Designing an antibody Fv against a HEAT repeat domain-containing protein

The site on this HEAT repeat domain-containing protein poses a mixed chemical problem. Its helices carry nonpolar side chains among many acidic and basic ones, and a loop ending in lysines lies alongside. A binder has to cover the nonpolar surface while offering partners to any charges it takes away from water.

Target sequence: MSERSKRMIEEYLKNIDELDQDLAVREIAATRLWETGDSKNQAIAEEIWKLLGTSEEEVEELKRNYVPKK

Starting Fv sequence: VH: EVQLVESGGGLVQPGGSLRLSCAASGFTLSSFGMNWVRQAPGKGLEWVSYILGIRDRAYYADSVKGRFTISRDNAKNSLYLQMNSLRAEDTAVYYCARFSIGDGDDDDDDPFKYWGQGTLVTVSS VL: DIVMTQSPLSLPVTPGEPASISCRSSQSLVNEFGITFLDWYLQKPGQSPQLLIYLVSDRASGVPDRFSGSGSGTDFTLKISRVEAEDVGVYYCMQFLKPPTFGQGTRLEIK

Structure prediction before any mutation:
């Protein structure tokens, strides 16, 4: 395996790890924004869920679990 | 009413293992993202681990990655932290927590309802 | 990691007087949607942490309006307009733009 190929694999694995961290943090952020009950925050939460690839079924479950502030 | 209760803390030698438990009541634990946060004696708070609510996926602070494993048991409505290869710097009170802002639907205004009382882990020769 | 730096670390206050706690992050806490991910927690003596302020300035349920949060980017402030005896404890700022990190804490005491 060439040194170029080793560097490409290492960079790929680093990018996956960074994406994994981003997914966790963005899911925390989206649920917190949803819970605020503010329409602007909730629209952002839905955009974050869309960017995360969250299915419509999963979004419905998240909305049921994270009841907005009154 | 929402409640989280940690257990399983104790004295352990360096290199040893310990499993912490967090029993939830008042909500279905597996439906929510859950955290472990620790606090060394006389020190500040440190996030340790997170497990996703709708995806069974976990994330860890660099200081514990490869040594600690977060998990849950739906039948017991419980969250766990398996701690291996323990070090002196892992000595802390460990809290389980649900990072929620809360609302009026969750009973009263208990400011602690999404945090357990903590369980002490001491790693010492 | 994003480093959170609080000042002061010790804050003796006369009851009825205002208090101010500063929190600075090593990088901006604003995401691509313009949301700033900063919370404040209070840990009273012998108790678990409790959420005080979320998203810079929003009070958690049951938190008195004498508590207020402000700031933007990397500089944040928690203010207590009139300190009461039950406000004693350690105040932590926390960011969650990246994996969560806390400030080192500000101990508020009655002098």
């Amino acid at each position: 395996m060439s040194e170029r190929s080793k560097r490409m694999i290492e960079e790929y694995l680093k990018n996956i790890d960074e994406l994994d961290q981003d997914l966790a943090v963005r899911e925390i952020a989206a649920t917190r924004l949803w819970e605020t009950g503010d329409s602007k925050n909730q629209a952002i939460a839905e955009e974050i869920w869309k960017l995360l690839g969250t299915s419509e079924e999963e979004v419905e479950e998240l909305k049921r679990n994270y009841v907005p502030k009154k | 009413e929402v409640q989280l209760v940690e257990s399983g803390g104790g004295l352990v030698q360096p290199g040893g293992s310990l499993r912490l438990s967090c029993a939830a009541s008042g909500f279905t634990l597996s439906s929510f993202g859950m955290n472990w946060v620790r606090q060394a004696p006389g020190k500040g708070l440190e996030w340790v681990s997170y497990i996703l609510g709708i995806r069974d996926r976990a994330y860890y602070a660099d200081s514990v990655k490869g040594r600690f494993t977060i998990s849950r048991d739906n039948a017991k409505n419980s969250l766990y932290l398996q701690m291996n290869s323990l070090r002196a710097e892992d000595t802390a009170v460990y809290y389980c927590a649900r990072f929620s802002i809360g609302d009026g639907d969750d009973d009263d205004d208990d400011p602690f309802k999404y945090w357990g009382q903590g369980t002490l882990v001491t790693v010492s020769s | 990691d994003i480093v959170m730096t609080q000042s002061p670390l010790s804050l003796p206050v006369t009851p009825g007087e205002p208090a101010s706690i500063s929190c600075r992050s090593s990088q901006s806490l604003v995401n691509e949607f313009g949301i700033t991910f900063l919370d404040w927690y209070l840990q009273k003596p012998g108790q678990s942490p409790q959420l005080l302020i979320y998203l810079v300035s929003d009070r958690a349920s049951g938190v008195p309006d004498r508590f207020s949060g402000s700031g933007s980017g990397t500089d944040f402030t928690l203010k207590i307009s009139r300190v009461e005896a039950e406000d004693v404890g350690v105040y932590y700022c926390m960011q969650f733009l990246k994996p969560p990190t806390f400030g080192q804490g500000t101990r508020l005491e009655i002098k």

Binding has not been measured, and all structures and outcomes here come from computational prediction. Residues are numbered sequentially along each chain, without a standard antibody scheme. In each round, a script applies substitutions to the running best, which at first is the starting Fv.

1. Q: What follows from heavy-chain S100->T in CDR-H3 and light-chain F33->I in CDR-L1? A: Predicted affinity falls, and the starting Fv remains the running best. Heavy-chain S100 hydrogen-bonds to target E35, while light-chain F33 lies against target I44, E47, I48 and L51. Isoleucine may cover that largely nonpolar helix face less well than a flat ring, and threonine's extra methyl may disturb the hydrogen bond. The variant cannot be placed reliably on the target, so both ideas are inferences.

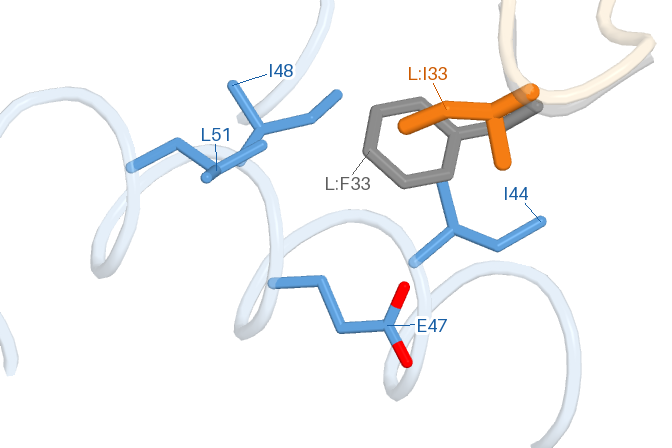
Light-chain F33->I is shown with the old side chain in gray, the new one in orange, and target I44, E47, I48 and L51 in blue. Dashes in these pictures mark polar contacts in a single prediction; the discussion ignores those that don't recur across predictions.

2. Q: How does the design respond to heavy-chain Y50->R in CDR-H2 and heavy-chain F99->L in CDR-H3? A: Predicted affinity falls sharply, and both are discarded. Heavy-chain Y50 rests on target I28, and heavy-chain F99 only grazes target R32 and E35. No dependable bound structure emerges. Arginine would bring a charge beside a nonpolar residue, a plausible cost, although the loss of either ring could matter.

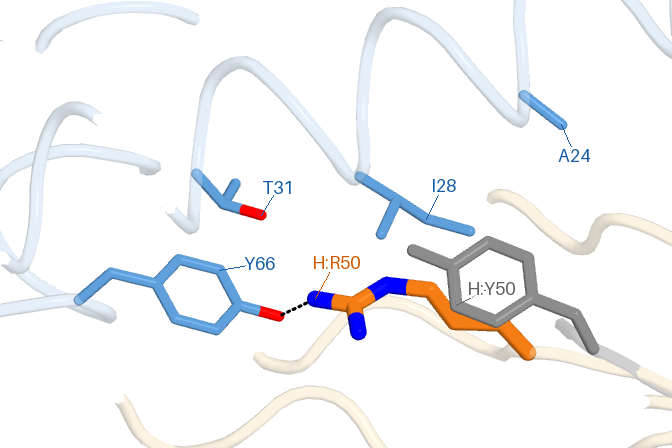
Heavy-chain Y50->R is shown with target A24, I28, T31 and Y66.

3. Q: What about heavy-chain G102->W in CDR-H3, light-chain I35->M in CDR-L1 and light-chain Y54->W in the framework? A: The result is a fall in predicted affinity, so none is kept. Heavy-chain G102 sits at the edge of target K69, light-chain Y54 hydrogen-bonds to that lysine, and light-chain I35 contacts target L33 and I44. Two tryptophans might crowd the lysine while removing its hydroxyl partner, but the new complex is too uncertain to confirm this.

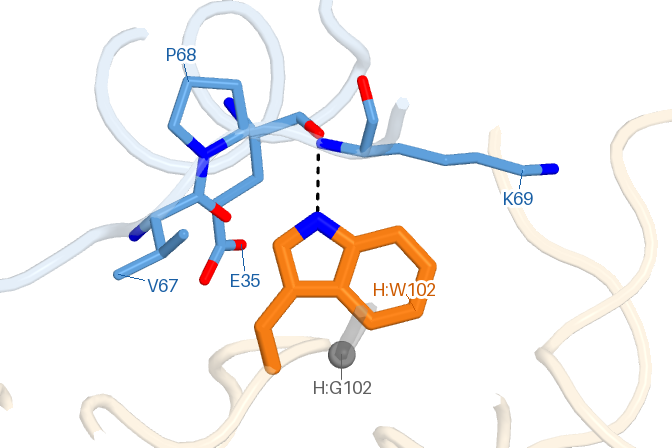
Heavy-chain G102->W is shown with target E35, V67, P68 and K69.

4. Q: Which way do heavy-chain L52->M in CDR-H2 and light-chain F96->Y in CDR-L3 move the design? A: Predicted affinity rises, and both enter the running best. The methionine lies against target E27, as the leucine does. Light-chain Y96 keeps contact with target A29 and R32, gives up target I28, and adds a hydrogen bond to R32. Meanwhile, target E27 loses its salt bridge to heavy-chain R55 but gains packing and a hydrogen bond from heavy-chain Y50, and heavy-chain Y59 reaches target L23. Tyrosine can both cover surface and pair with a charged group, which may suit this helix, though neither substitution can be credited alone.

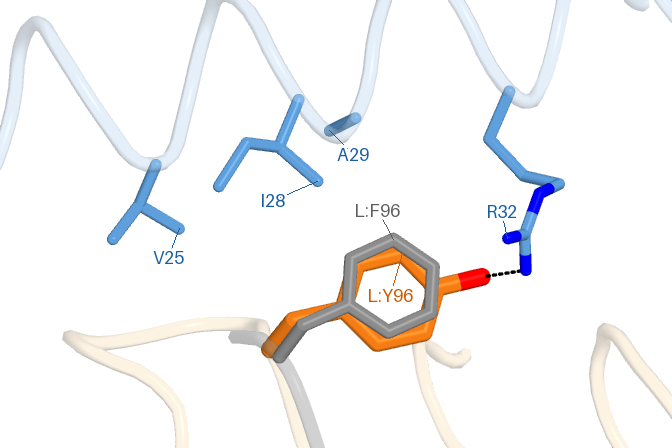
Light-chain F96->Y is shown with target V25, I28, A29 and R32.

5. Q: What happens with light-chain Y54->T and light-chain Y96->N? A: Predicted affinity falls a long way, and both tyrosines stay. In the running best, light-chain Y54 hydrogen-bonds to target K69 and light-chain Y96 to target R32. The replacements are polar but much shorter, so they probably lack both reach and covering surface. There is no trustworthy model of their contacts.

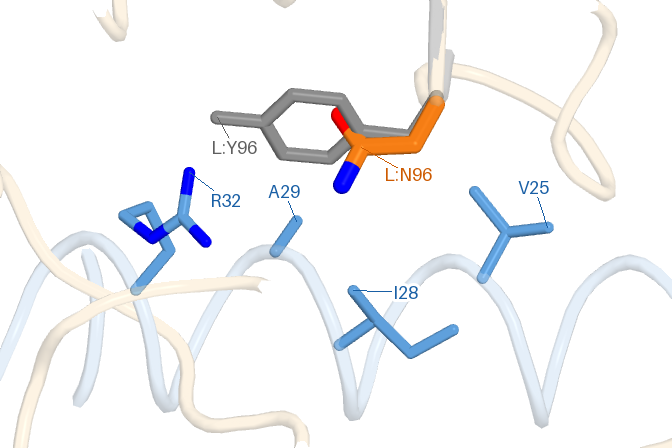
Light-chain Y96->N is overlaid on the earlier design's pose, with target V25, I28, A29 and R32.

6. Q: How do heavy-chain R55->T in CDR-H2 and light-chain Y96->Q fare? A: The pair is rejected as predicted affinity falls. Heavy-chain R55 hydrogen-bonds to target T54, whereas its replacement finds no lasting partner. Light-chain Q96 still hydrogen-bonds to target R32, but its packing shifts from target A29 and R32 to I28. Heavy-chain contacts with target Q21, L23 and E27 are also lost. Preserving the bond to the target arginine is evidently not enough to offset these changes.

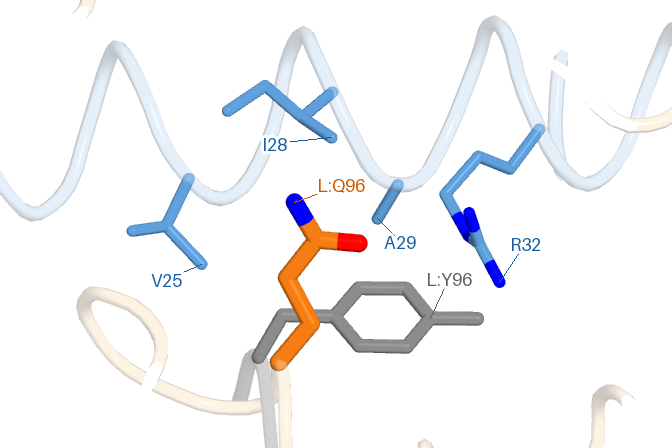
Light-chain Y96->Q is shown with target V25, I28, A29 and R32.

7. Q: What is the effect of heavy-chain G33->K in CDR-H1 with light-chain F33->M? A: There is a steep fall in predicted affinity, and the running best stands. Heavy-chain G33 makes a backbone hydrogen bond to target Y66, a close approach that may leave no room for lysine. Methionine also replaces the ring covering target I44, E47, I48 and L51 with a flexible chain. Without a credible bound arrangement, either could be responsible.

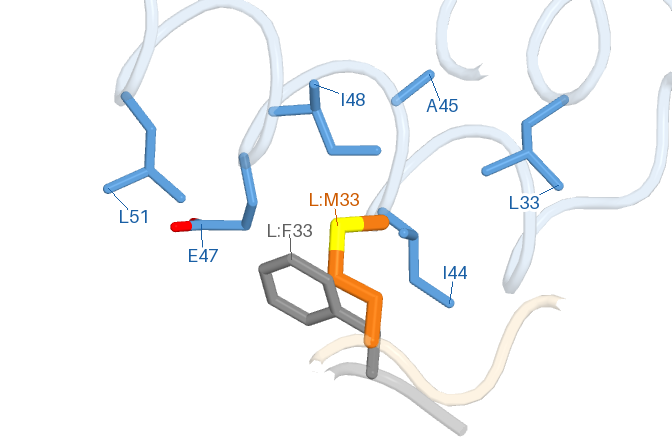
Light-chain F33->M is overlaid on the earlier design's pose, with target residues including I44, E47, I48 and L51.

8. Q: What comes of heavy-chain G53->N in CDR-H2 and light-chain Y96->F? A: Predicted affinity falls, so neither is retained. Heavy-chain position 53 exchanges a faint contact with target E27 for faint ones with target L62, N65 and Y66. Its neighbour, heavy-chain I54, leaves target E61, although heavy-chain R55 gains a hydrogen bond to the backbone of target L52. Light-chain F96 regains target I28 but loses the hydrogen bond to target R32. The cost could lie in the missing hydroxyl, a disturbed CDR-H2, or both.

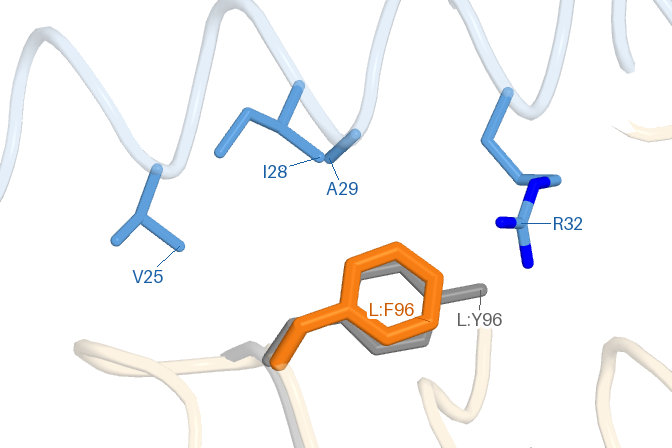
Light-chain Y96->F is shown with target V25, I28, A29 and R32.

9. Q: Where do heavy-chain F32->Y in CDR-H1 and heavy-chain G102->F lead? A: They lead to a large fall in predicted affinity and are dropped. Heavy-chain F32 nestles against target N65 and Y66, and heavy-chain G102 skims target E35 and K69. The variant's placement is unresolved. As in round 3, a bulky ring in place of this glycine may crowd the interface or distort the loop, but the added tyrosine hydroxyl cannot be cleared of blame.

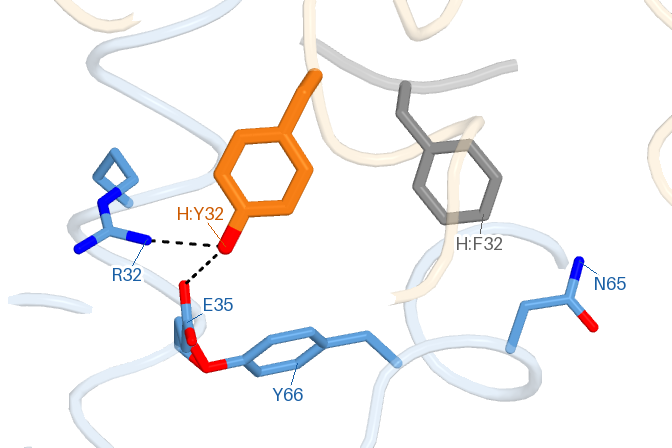
Heavy-chain F32->Y is shown with target R32, E35, N65 and Y66.

10. Q: What do heavy-chain S31->K in CDR-H1 and light-chain P99->S in CDR-L3 do? A: Predicted affinity stays about level, and they are not carried forward. Heavy-chain K31 keeps serine's packing and backbone hydrogen bond with target N65, consistent with a contact that depends little on side-chain identity. Light-chain S99 only brushes target Q21 and V25, which the proline covers, and light-chain K98 loses its salt bridge to target D22. Those losses seem either minor or compensated.

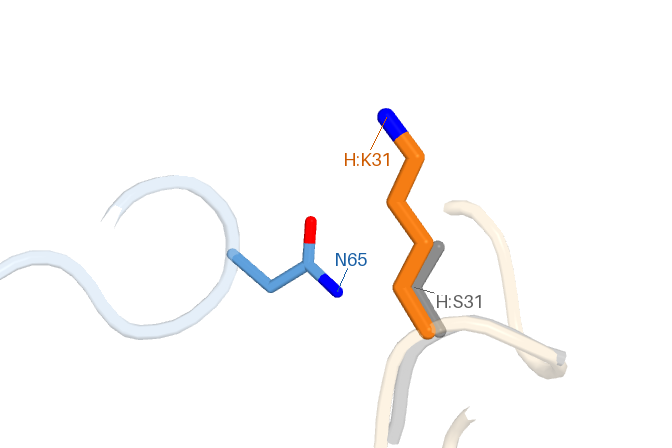
Heavy-chain S31->K is shown with target N65.

11. Q: How does the design take heavy-chain Y50->S, I54->W and Y59->K, all in CDR-H2? A: Predicted affinity falls heavily, leaving the running best unchanged. Heavy-chain Y50 covers target E27 and I28 and hydrogen-bonds to the glutamate. Heavy-chain I54 fits against target E58, E61 and L62, and heavy-chain Y59 against target D20, L23 and A24. The new contacts cannot be established, but removing two rings and enlarging the isoleucine probably spoils the loop's fit across two helices.

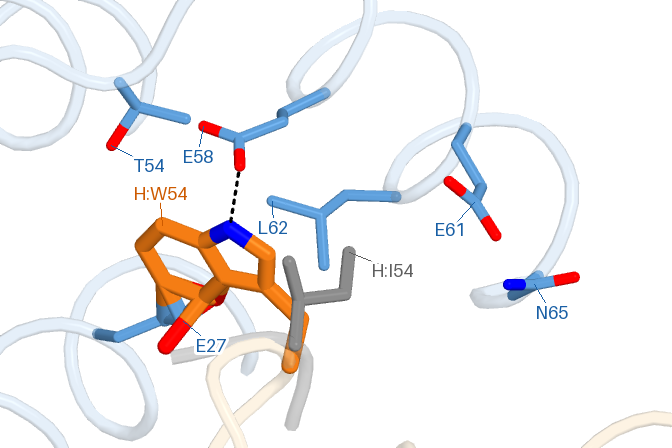
Heavy-chain I54->W is shown with target E27, T54, E58, E61, L62 and N65.

12. Q: What results from heavy-chain Y50->H, heavy-chain D105->S in CDR-H3 and light-chain Y54->N? A: Predicted affinity falls far below that of the running best, and all are set aside. Each original side chain partners a charge: heavy-chain Y50 hydrogen-bonds to target E27, heavy-chain D105 forms a salt bridge with target K70, and light-chain Y54 hydrogen-bonds to target K69. Shorter replacements may leave those charges unpaired, though the prediction settles on no clear binding geometry.

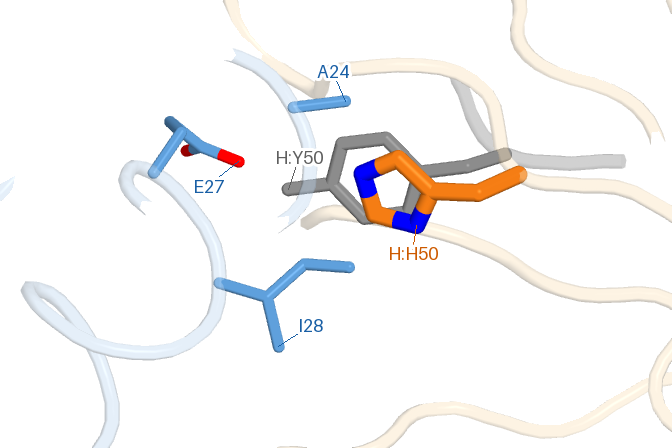
Heavy-chain Y50->H is shown with target A24, E27 and I28.

13. Q: What about heavy-chain S31->F, heavy-chain G102->S and light-chain I35->V? A: Predicted affinity rises, making this the running best. Heavy-chain F31 preserves the packing and backbone bond with target N65, and light-chain V35 still meets target L33 and I44. Heavy-chain S102 now sits against target K69, so a small side chain may fill space that glycine leaves open. Heavy-chain Y59 and Y60 lose some contacts with target D20, Q21 and L23, however, and the contacts only partly explain the gain.

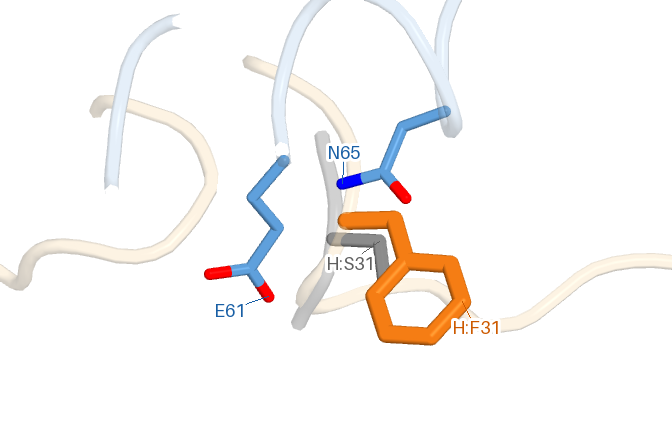
Heavy-chain S31->F is shown with target E61 and N65.

14. Q: How do heavy-chain N35->H in CDR-H1 and heavy-chain I101->P and G104->Y in CDR-H3 turn out? A: Predicted affinity falls sharply, and none survives. The histidine gains packing against target I28, and the tyrosine against target V67 and K70. Yet heavy-chain I101 spans target R32, E35 and T36 with a backbone hydrogen bond to E35, while proline, which has no backbone NH, scarcely reaches this patch. Hydrogen bonds from heavy-chain R55 to target T54 and light-chain Y96 to target R32 also vanish. These losses probably outweigh the gains, even with a new bond from heavy-chain S102 to target E35.

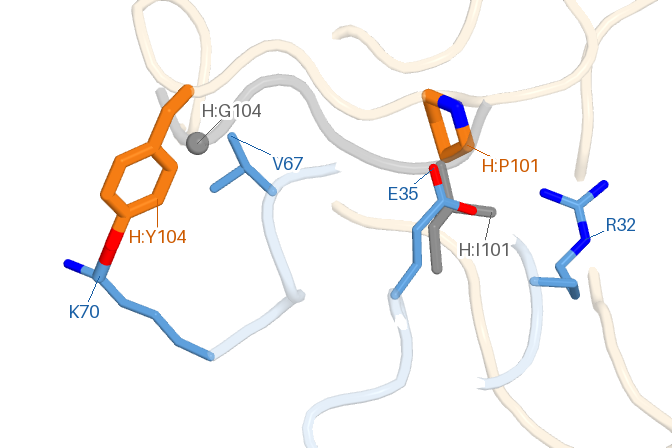
Heavy-chain I101->P and G104->Y are shown with target R32, E35, V67 and K70, with the old binder overlaid on the new pose.

15. Q: What follows from heavy-chain R55->K and heavy-chain G104->D? A: Predicted affinity is essentially unchanged, so the running best stays. Heavy-chain K55 trades arginine's hydrogen bond to target T54 for a salt bridge with target E58. Heavy-chain D104 has no consistent partner, where glycine lightly touches target V67, P68 and K70. Salt bridges also appear from heavy-chain K65 to target D17 and heavy-chain D106 to target K70. Such pairs may add little because water already solvates surface charges well.

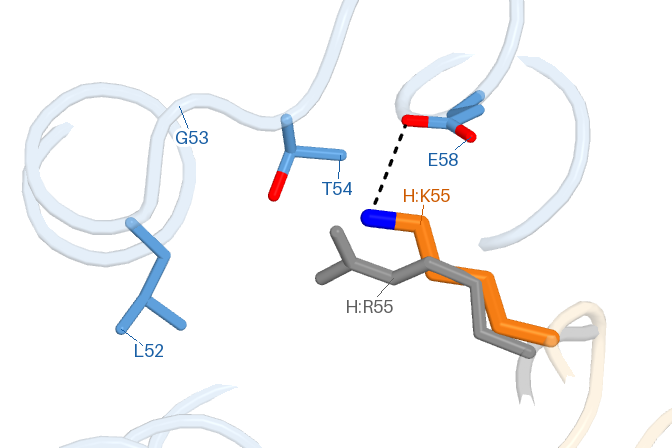
Heavy-chain R55->K is shown with target L52, G53, T54 and E58.

16. Q: What happens with light-chain F37->L in CDR-L1 and light-chain P100->V in CDR-L3? A: Predicted affinity rises, and both are kept. Light-chain L37 holds target A29 but releases target L33, and light-chain V100 only grazes target V25 and I28, where proline presses on I28. Light-chain Y96 loses both its packing and its hydrogen bond with target R32. Heavy-chain Y50 gains target A24, and heavy-chain Y59 moves from target Q21 to D20 and L23. The local contacts do not explain the rise, though the Fv may settle more favorably as a whole.

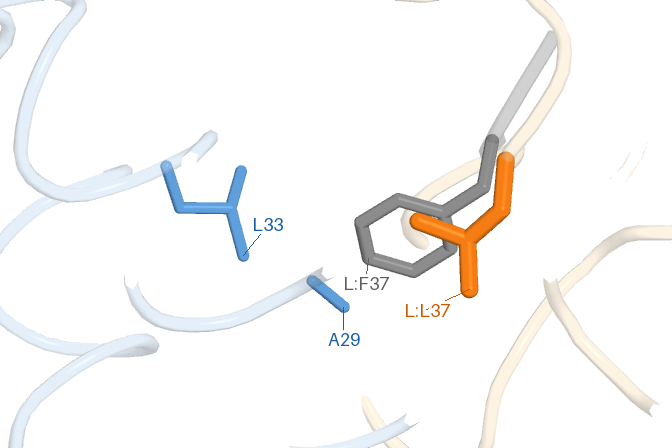
Light-chain F37->L is shown with target A29 and L33.

The overall best is the round 16 design, carrying heavy-chain S31->F, L52->M and G102->S with light-chain I35->V, F37->L, F96->Y and P100->V. Its predicted affinity is far above that of the start, and its interface is modelled with moderate confidence.

Final Fv sequence: VH: EVQLVESGGGLVQPGGSLRLSCAASGFTLSFFGMNWVRQAPGKGLEWVSYIMGIRDRAYYADSVKGRFTISRDNAKNSLYLQMNSLRAEDTAVYYCARFSISDGDDDDDDPFKYWGQGTLVTVSS VL: DIVMTQSPLSLPVTPGEPASISCRSSQSLVNEFGVTLLDWYLQKPGQSPQLLIYLVSDRASGVPDRFSGSGSGTDFTLKISRVEAEDVGVYYCMQYLKPVTFGQGTRLEIK

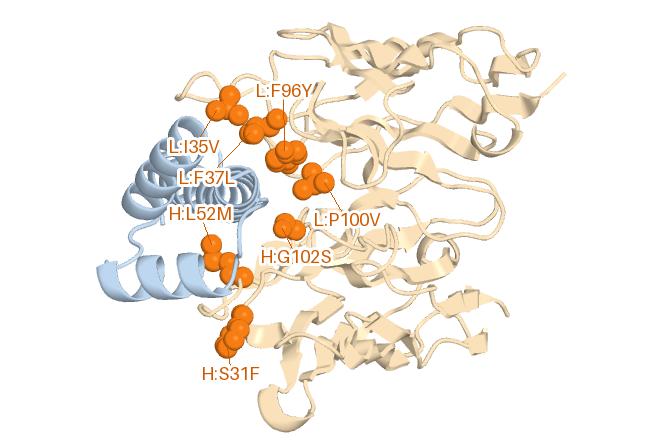
The whole final complex is shown with the target in pale blue, the binder in pale orange, and side chains that differ from the start as orange spheres.

Because every round combines substitutions, what this target wants at any single position remains an inference. The predictions favor aromatic cover on its helices: heavy-chain Y50 over target A24, E27 and I28, light-chain Y96 over target I28 and A29, and light-chain F33 over target I44, I48 and L51. The hydrogen bond from light-chain Y96 appears dispensable. Aliphatic side chains suit heavy-chain positions 52, 54 and 101 and light-chain positions 35 and 37.

The favored designs also keep polar partners around that packing: light-chain E32, D39 and Y54 for target R26, R32 and K69 respectively, and heavy-chain R57 and S100 for target D20 and E35. Backbone hydrogen bonds tie heavy-chain positions 31, 33 and 101 to target N65, Y66 and E35, with position 31 accepting varied side chains.

The predictions argue against shortening the interface tyrosines, placing a large residue at heavy-chain position 33 or 102, putting proline at heavy-chain position 101, or counting on extra surface salt bridges alone.